The target is the polymerase nucleotidyl transferase domain-containing protein of a bacterium, possibly one domain of it, and the binder is a nanobody.

Target sequence: MNRENLIAFLKAHGAEIRGYGVKSLALFGSVARDEATANSDIDLLVEFDGKVTFDCYMDLKFFLEDSLGCPVDVVSKKMLKPQIRDVIETEAIYVS

Starting nanobody: EVQLVESGGGLVQPGRSLTLSCAASGFTSYKTLMGWYRQAPGKQRELVALIFRDYTFYADSVKGRFTISRDNAKNSIYLQMNSLRPEDTALYYCAKEKGFLEDSPSDEYYYWGQGTQVTVSS

Here is the predicted structure of the unmutated complex.
Amino acid sequence: MNRENLIAFLKAHGAEIRGYGVKSLALFGSVARDEATANSDIDLLVEFDGKVTFDCYMDLKFFLEDSLGCPVDVVSKKMLKPQIRDVIETEAIYVS
Amino acid sequence: EVQLVESGGGLVQPGRSLTLSCAASGFTSYKTLMGWYRQAPGKQRELVALIFRDYTFYADSVKGRFTISRDNAKNSIYLQMNSLRPEDTALYYCAKEKGFLEDSPSDEYYYWGQGTQVTVSS
């Protein structure tokens, strides 16, 4: 999955993604750097509107994996230590 | 079962180098925020370095002298410590940080190793 197609997909499905409790979503990692290979996971930095349940997290993850056909790692922005979150945010590409 | 086993500590002279190792089991180090902390006698434990995916962070006191790294094949992280100073003397702990979901069963707990002693003295 190339970066531009991923961005277009996420924007097109913005309402559905917000339905899982997502306040904001960004790409990070190799896909954000446009360095992803066929075997790369897609790394998404997600801010939720409140406490997310395990079921809600898994439903979002499965929706994305089923739609994209590759592994997706959903990382909660609130749960990252500020020090490493700030480093990730320097290259993050926000989609919503 | 999550386990973290540190090694590589010792007594060294100022200006010398050491490499600390942390072998992780029970989880995948690449998918988890990991780091090194240290505690000198009578002081609070302090953060030294963090690693997550390809991202790293260093405390100001060690920036430019210490390098954190990971070997995914060995599920291990390392701390290369160069230009060691007496103030680097401490018990160094490898840590697995809490996960990215508040209620995720896969990452609910912090884990610490038993620590490895680094002593920098002439």

The site on the target spans helices, strands and loops. It includes hydrophobic residues (F28, V75, M79, L80, I84, V87, I88) and charged ones (R33, D43, K61, D73, K81, E91). Numbering is sequential along each chain and follows no antibody scheme.

Every structure here is predicted, and every outcome is computed rather than measured. Each mutant is compared with its parent, the best design up to that point.

## Mutant 1

Binder D54 forms a salt bridge with target R33, while binder G99 grazes target M79. What follows from D to S at position 54 and G to Y at position 99?

Result: The mutant ranks worse and is dropped. S54 and Y99 only brush those partners. Losing the salt bridge probably outweighs a new one between binder K31 and target D73, though neither substitution is tested alone.

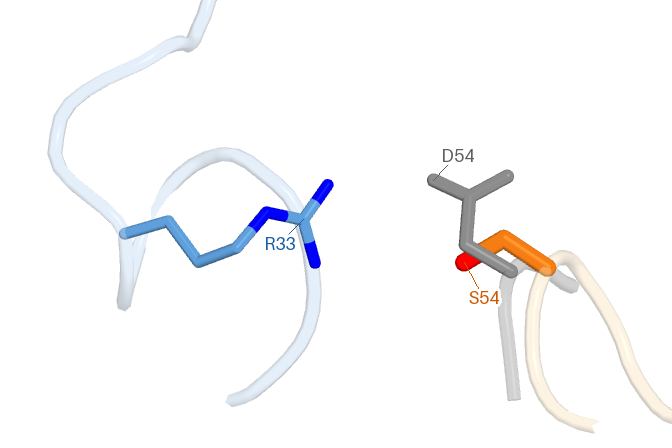
D to S at position 54 near target R33, with the old side chain gray, the new one orange and target residues blue. In every panel, a dashed line is a polar contact in that particular model; the text goes by what most predictions agree on, which may be fewer bonds.

## Mutant 2

In CDR1, binder L33 rests against target K81 and I84. How does L to E at position 33 fare?

Result: It ranks better and becomes the parent. E33 keeps both contacts, adds target L80 and hydrogen-bonds to the K81 backbone, while binder F52 also reaches L80. Glutamate probably suits this spot because its carbon chain packs while its tip satisfies a backbone donor.

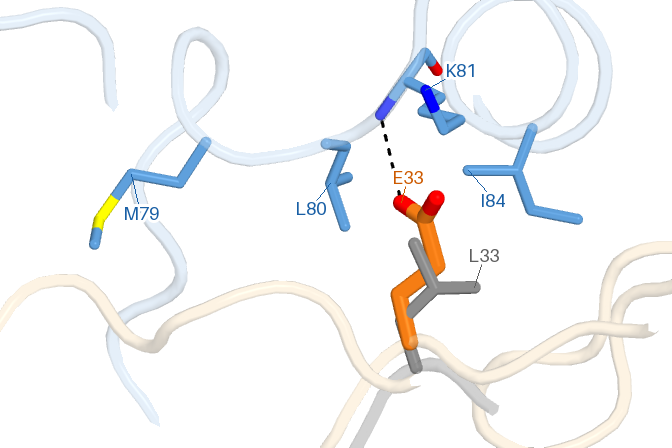
L to E at position 33, with target M79, L80, K81 and I84.

## Mutant 3

In CDR2, binder L50 touches target K81 and I84. Binder Y55 lies against target F28, I84, V87, I88 and E91, hydrogen-bonding to E91 and the G29 backbone. What about L to H at position 50 with Y to L at position 55?

Result: This is a far poorer predicted binder, so the parent stays. No reliable complex emerges. Leucine cannot make tyrosine's hydrogen bonds and histidine adds polarity, so either could be responsible.

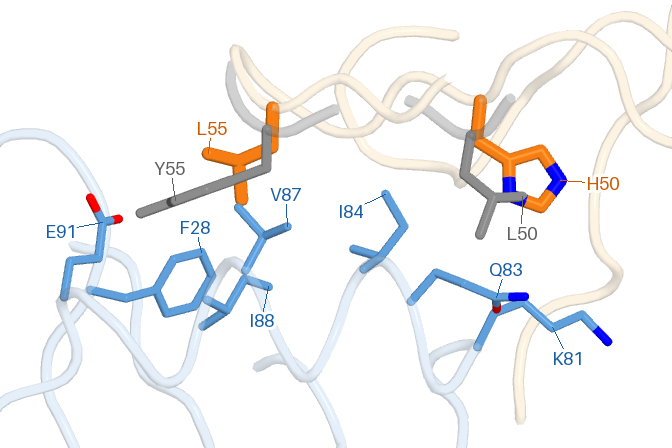
L to H at position 50 and Y to L at position 55, near target F28, K81, I84 and E91.

## Mutant 4

Binder Y55 has those same contacts, and L101 in CDR3 meets target F54 and Y57. What do Y to I at position 55 and L to I at position 101 do?

Result: The pair ranks worse and is discarded. I55 retains target I84, V87 and I88 but loses F28 and both hydrogen bonds, and I101 has no stable partner. Either loss may contribute.

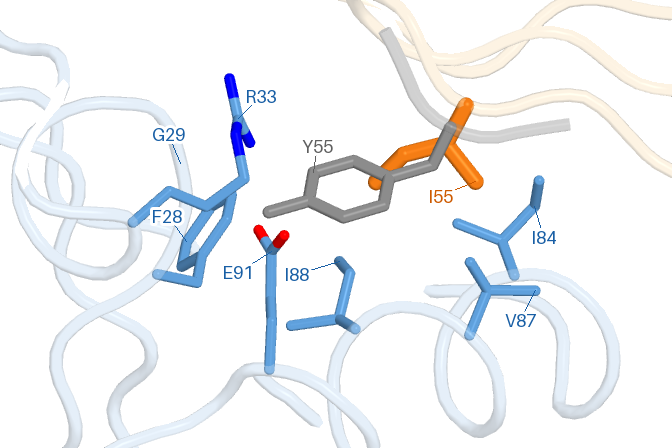
Y to I at position 55, among target F28, G29, I84, V87, I88 and E91.

## Mutant 5

Binder L50 contacts target K81 and I84, and binder F52 nestles among target F28, V75, L80 and I88. How does L to E at position 50 with F to I at position 52 rank?

Result: It ranks far worse, and the parent remains. The binder cannot be placed with confidence. A charge beside hydrophobic target I84, or a smaller side chain at binder position 52, might disturb the fit.

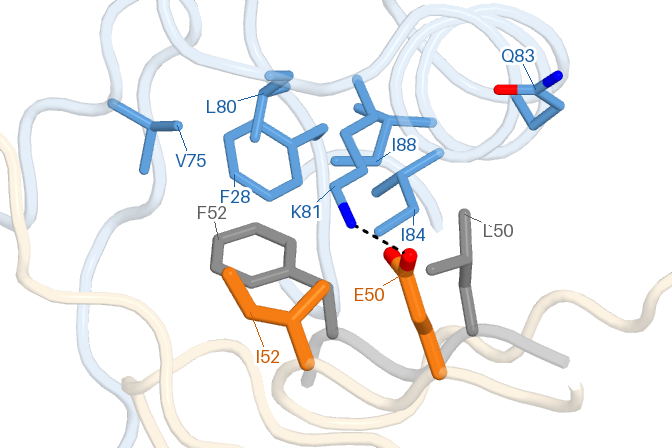
L to E at position 50 and F to I at position 52, near target F28, V75, K81 and I84.

## Mutant 6

Binder Y55 combines hydrophobic packing with hydrogen bonds to target G29 and E91. What happens with Y to R at position 55?

Result: The mutant is a far poorer predicted binder and is set aside. Its placement is too uncertain to read contacts, but a flexible, charged side chain probably replaces the ring poorly on this hydrophobic patch.

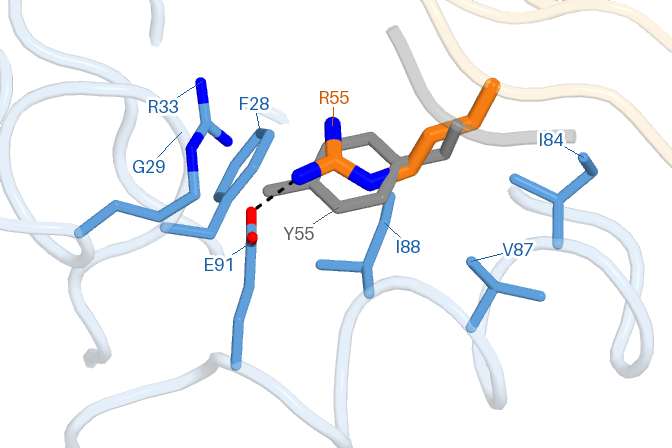
Y to R at position 55, with target F28, G29, R33, I88 and E91.

## Mutant 7

Binder F57, in CDR2, leans on target Q83. What is the effect of F to L at position 57?

Result: It ranks far worse, yields no dependable complex and is dropped. A flat ring may lie against the glutamine better than leucine does, although that contact hardly explains so large a fall.

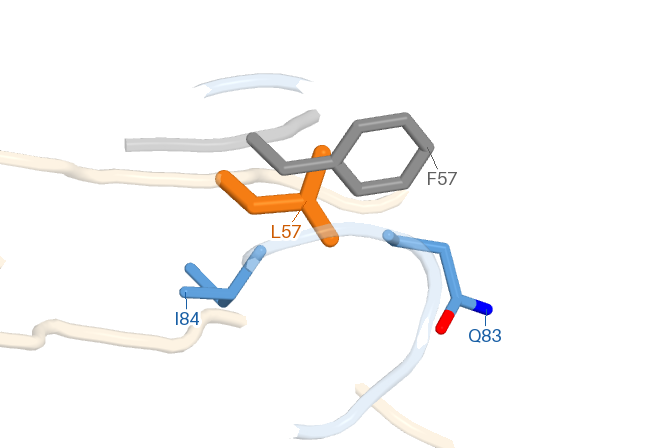
F to L at position 57, beside target Q83 and I84.

## Mutant 8

Binder F57 touches target Q83, while Y110 in CDR3 packs against and hydrogen-bonds to target K81. What if F to L at position 57 comes with Y to H at position 110?

Result: This mutant also ranks far worse than the parent, which stays. L57 still meets target Q83, but H110 has no lasting contact. Binder E33 loses target I84, and framework L47 loses target Q83. Given mutant 7, L57 may suffice to explain the fall.

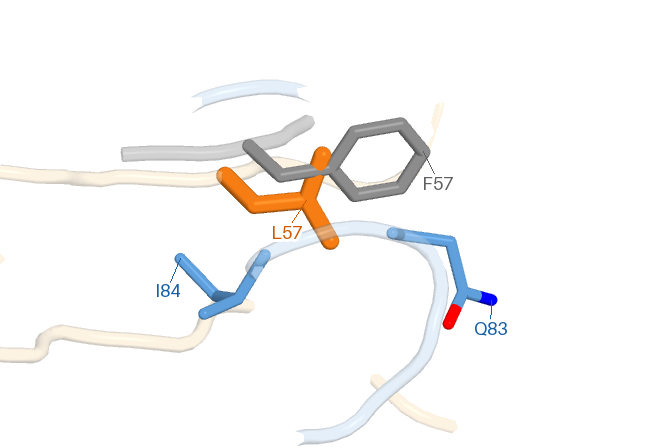
F to L at position 57, with target Q83 and I84.

## Mutant 9

Binder D54 pairs with target R33, and binder Y110 with target K81. How do D to E at position 54 and Y to E at position 110 compare?

Result: They give a better predicted binder, the new parent. E54 keeps the salt bridge, despite nearing the like charge of target E91, and E110 only skims target K81. Longer reach at 54 or charge attraction at 110 might help, but the contacts do not settle it.

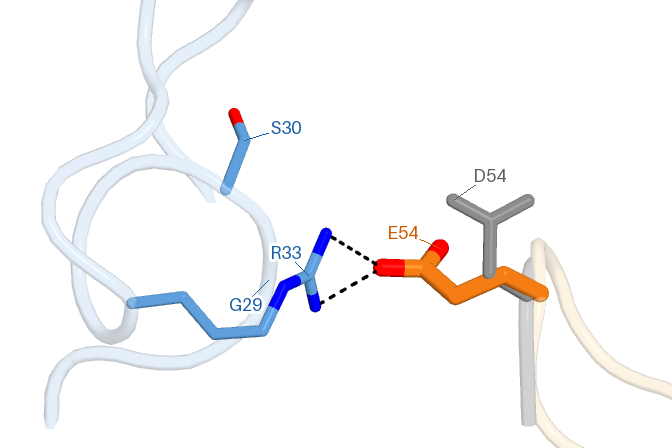
D to E at position 54, near target G29, S30 and R33.

## Mutant 10

In CDR3, binder E102 scarcely reaches target K61. What comes of E to A at position 102?

Result: The ranking is about the same, and the parent is kept. A102 just brushes target F54, so one marginal contact seems to replace another.

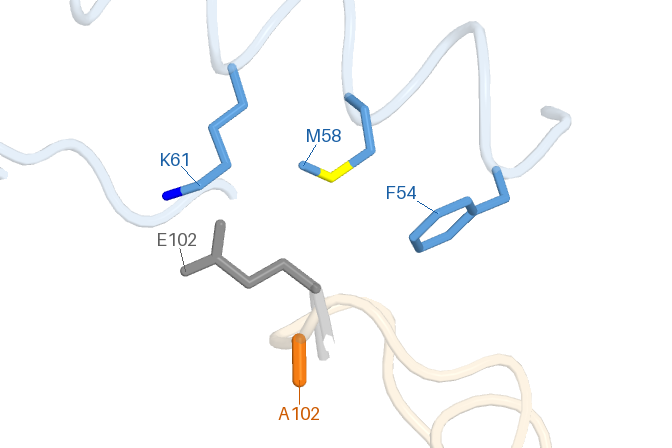
E to A at position 102, near target F54, M58 and K61.

## Mutant 11

Binder E33 touches target L80, K81 and I84 and hydrogen-bonds to the K81 backbone. Where does E to F at position 33 rank?

Result: It ranks worse, so E33 stays. F33 covers the same residues without the hydrogen bond, and binder F52 loses target L80. As with leucine, packing alone appears less suitable here.

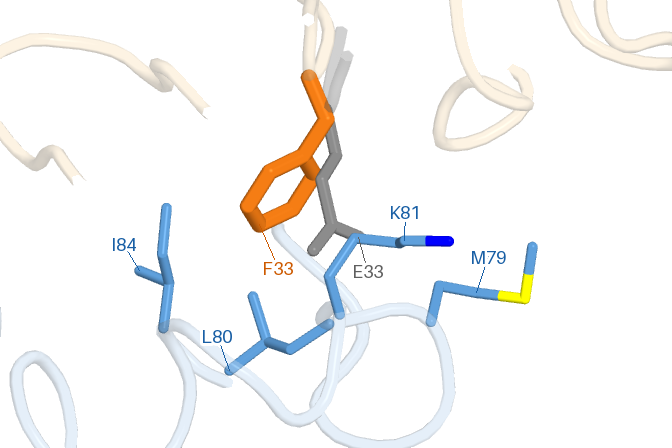
E to F at position 33, with target M79, L80, K81 and I84.

## Mutant 12

Binder F52 contacts target F28, V75, L80 and I88, while binder L101 now grazes target F54. What about F to I at position 52 with L to V at position 101?

Result: The mutant ranks about level, leaving the parent in place. I52 packs against target V75 and I84, and V101 brushes target F54 and Y57. Position 52 apparently tolerates another hydrophobic residue, which casts suspicion on E50 in mutant 5, although the parents differ.

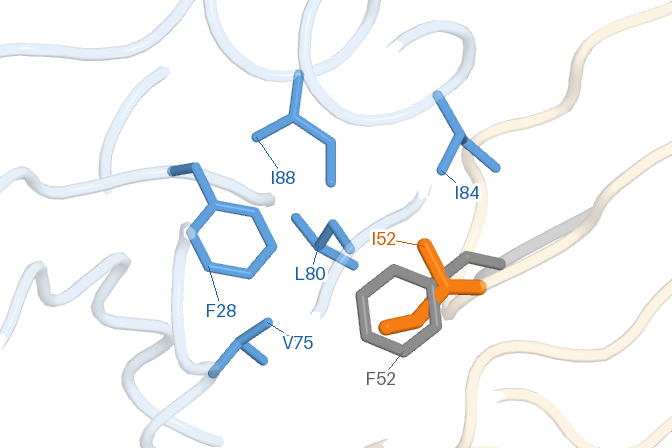
F to I at position 52, among target F28, V75, L80, I84 and I88.

## Mutant 13

Binder R53, in CDR2, forms salt bridges with target D43 and D73, while S104 in CDR3 has no regular partner. What follows from R to K at position 53 and S to G at position 104?

Result: The mutant ranks better and becomes the parent. K53 keeps both bridges and packs against target F28 and D43. G104 makes no stable contact, and binder E102 gains target Y57. Lysine may fit more closely, or glycine may let the loop settle.

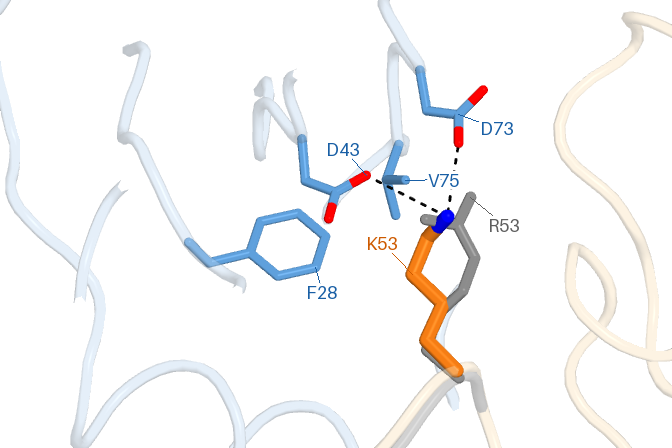
R to K at position 53, with target F28, D43, D73 and V75.

## Mutant 14

Binder E102 now touches target Y57 and forms a salt bridge with target K61, close to the target's acidic D73. How does E to A at position 102 fare in this parent?

Result: The ranking hardly moves, and the parent stays. A102 has no steady partner. Relief from repulsion may offset the lost bridge.

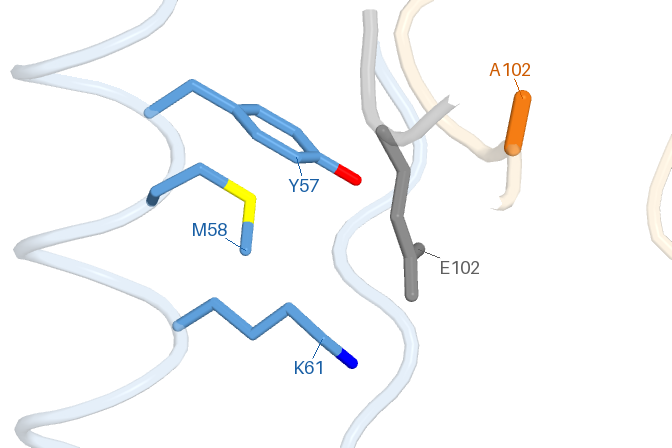
E to A at position 102, near target Y57, M58 and K61.

## Mutant 15

Neither P105 nor S106 in the binder's CDR3 consistently touches the target. What do P to D at position 105 and S to N at position 106 do?

Result: The mutant is a comparable predicted binder and is not carried forward. Both new residues also lack stable contacts, which likely explains the indifference.

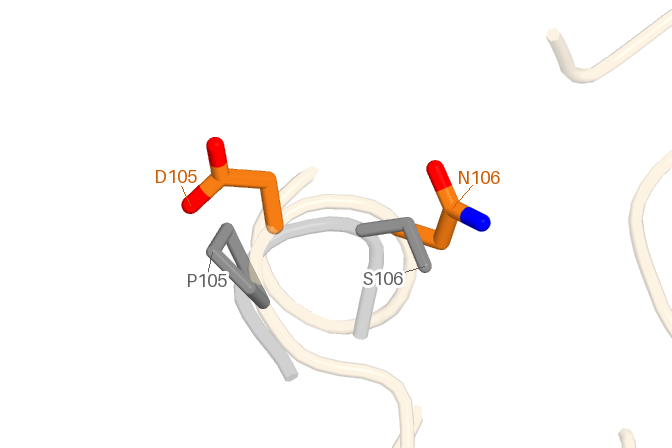
P to D at position 105 and S to N at position 106, with no target residue close enough to draw.

## Mutant 16

Binder F57 rests on target Q83, and binder E102 on target Y57 and K61. What happens with F to Y at position 57 and E to A at position 102?

Result: It ranks about the same, and the parent is retained. The new tyrosine keeps target Q83, consistent with a preference for a ring. A102 grazes target Y57, while binder F100 gains a backbone hydrogen bond to that residue and loses target S76.

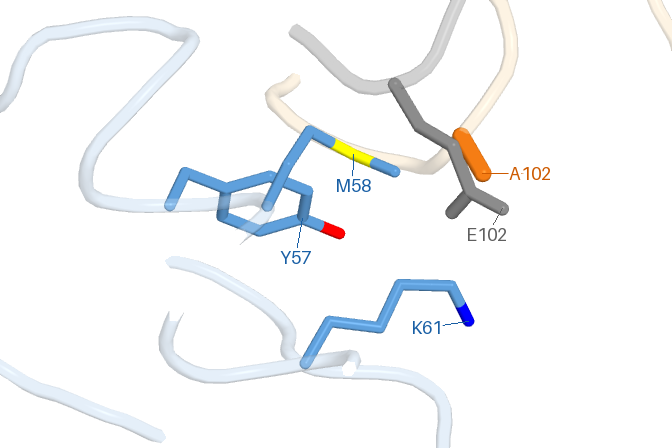
E to A at position 102, with target Y57, M58 and K61.

## What the target wants

The best design is mutant 13, a far better predicted binder than the start, with a confidently modelled interface. Its substitutions give it E33, K53, E54, G104 and E110.

Final nanobody: EVQLVESGGGLVQPGRSLTLSCAASGFTSYKTEMGWYRQAPGKQRELVALIFKEYTFYADSVKGRFTISRDNAKNSIYLQMNSLRPEDTALYYCAKEKGFLEDGPSDEYEYWGQGTQVTVSS

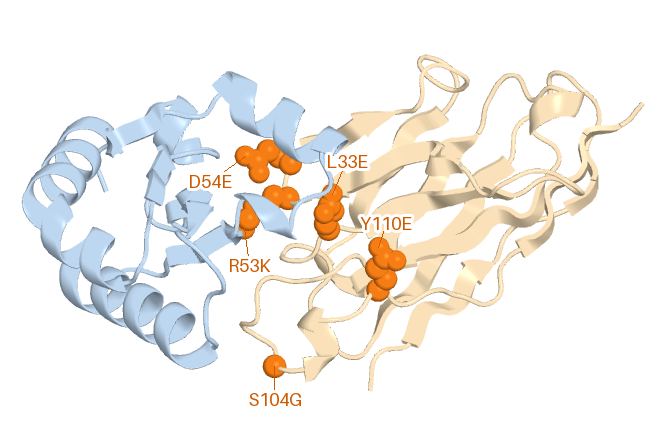
The final complex, target pale blue and binder pale orange, with side chains that differ from the start as orange spheres.

The predictions favor a hydrophobic core built on CDR2: leucine at binder position 50, a hydrophobic residue at 52, tyrosine at 55 for packing and hydrogen bonds, and an aromatic ring at 57 against target Q83. Binder F100, never varied, extends the packing across target V75, M79 and L80.

Around this core they favor matched polar groups. Binder E33 bonds to the target K81 backbone, a positive residue at 53 faces target D43 and D73, and an acid at 54 faces target R33. Binder E97 and E110 both form salt bridges with target K81 in the final model. The substitutions at 53, 54, 104 and 110 arrive in pairs, so none earns individual credit.

Binder positions 102, 105 and 106 appear tolerant. The predictions argue against leucine or phenylalanine at 33, replacing Y55, leucine at 57 and, less certainly, polar residues at 50 or removing the charge at 54.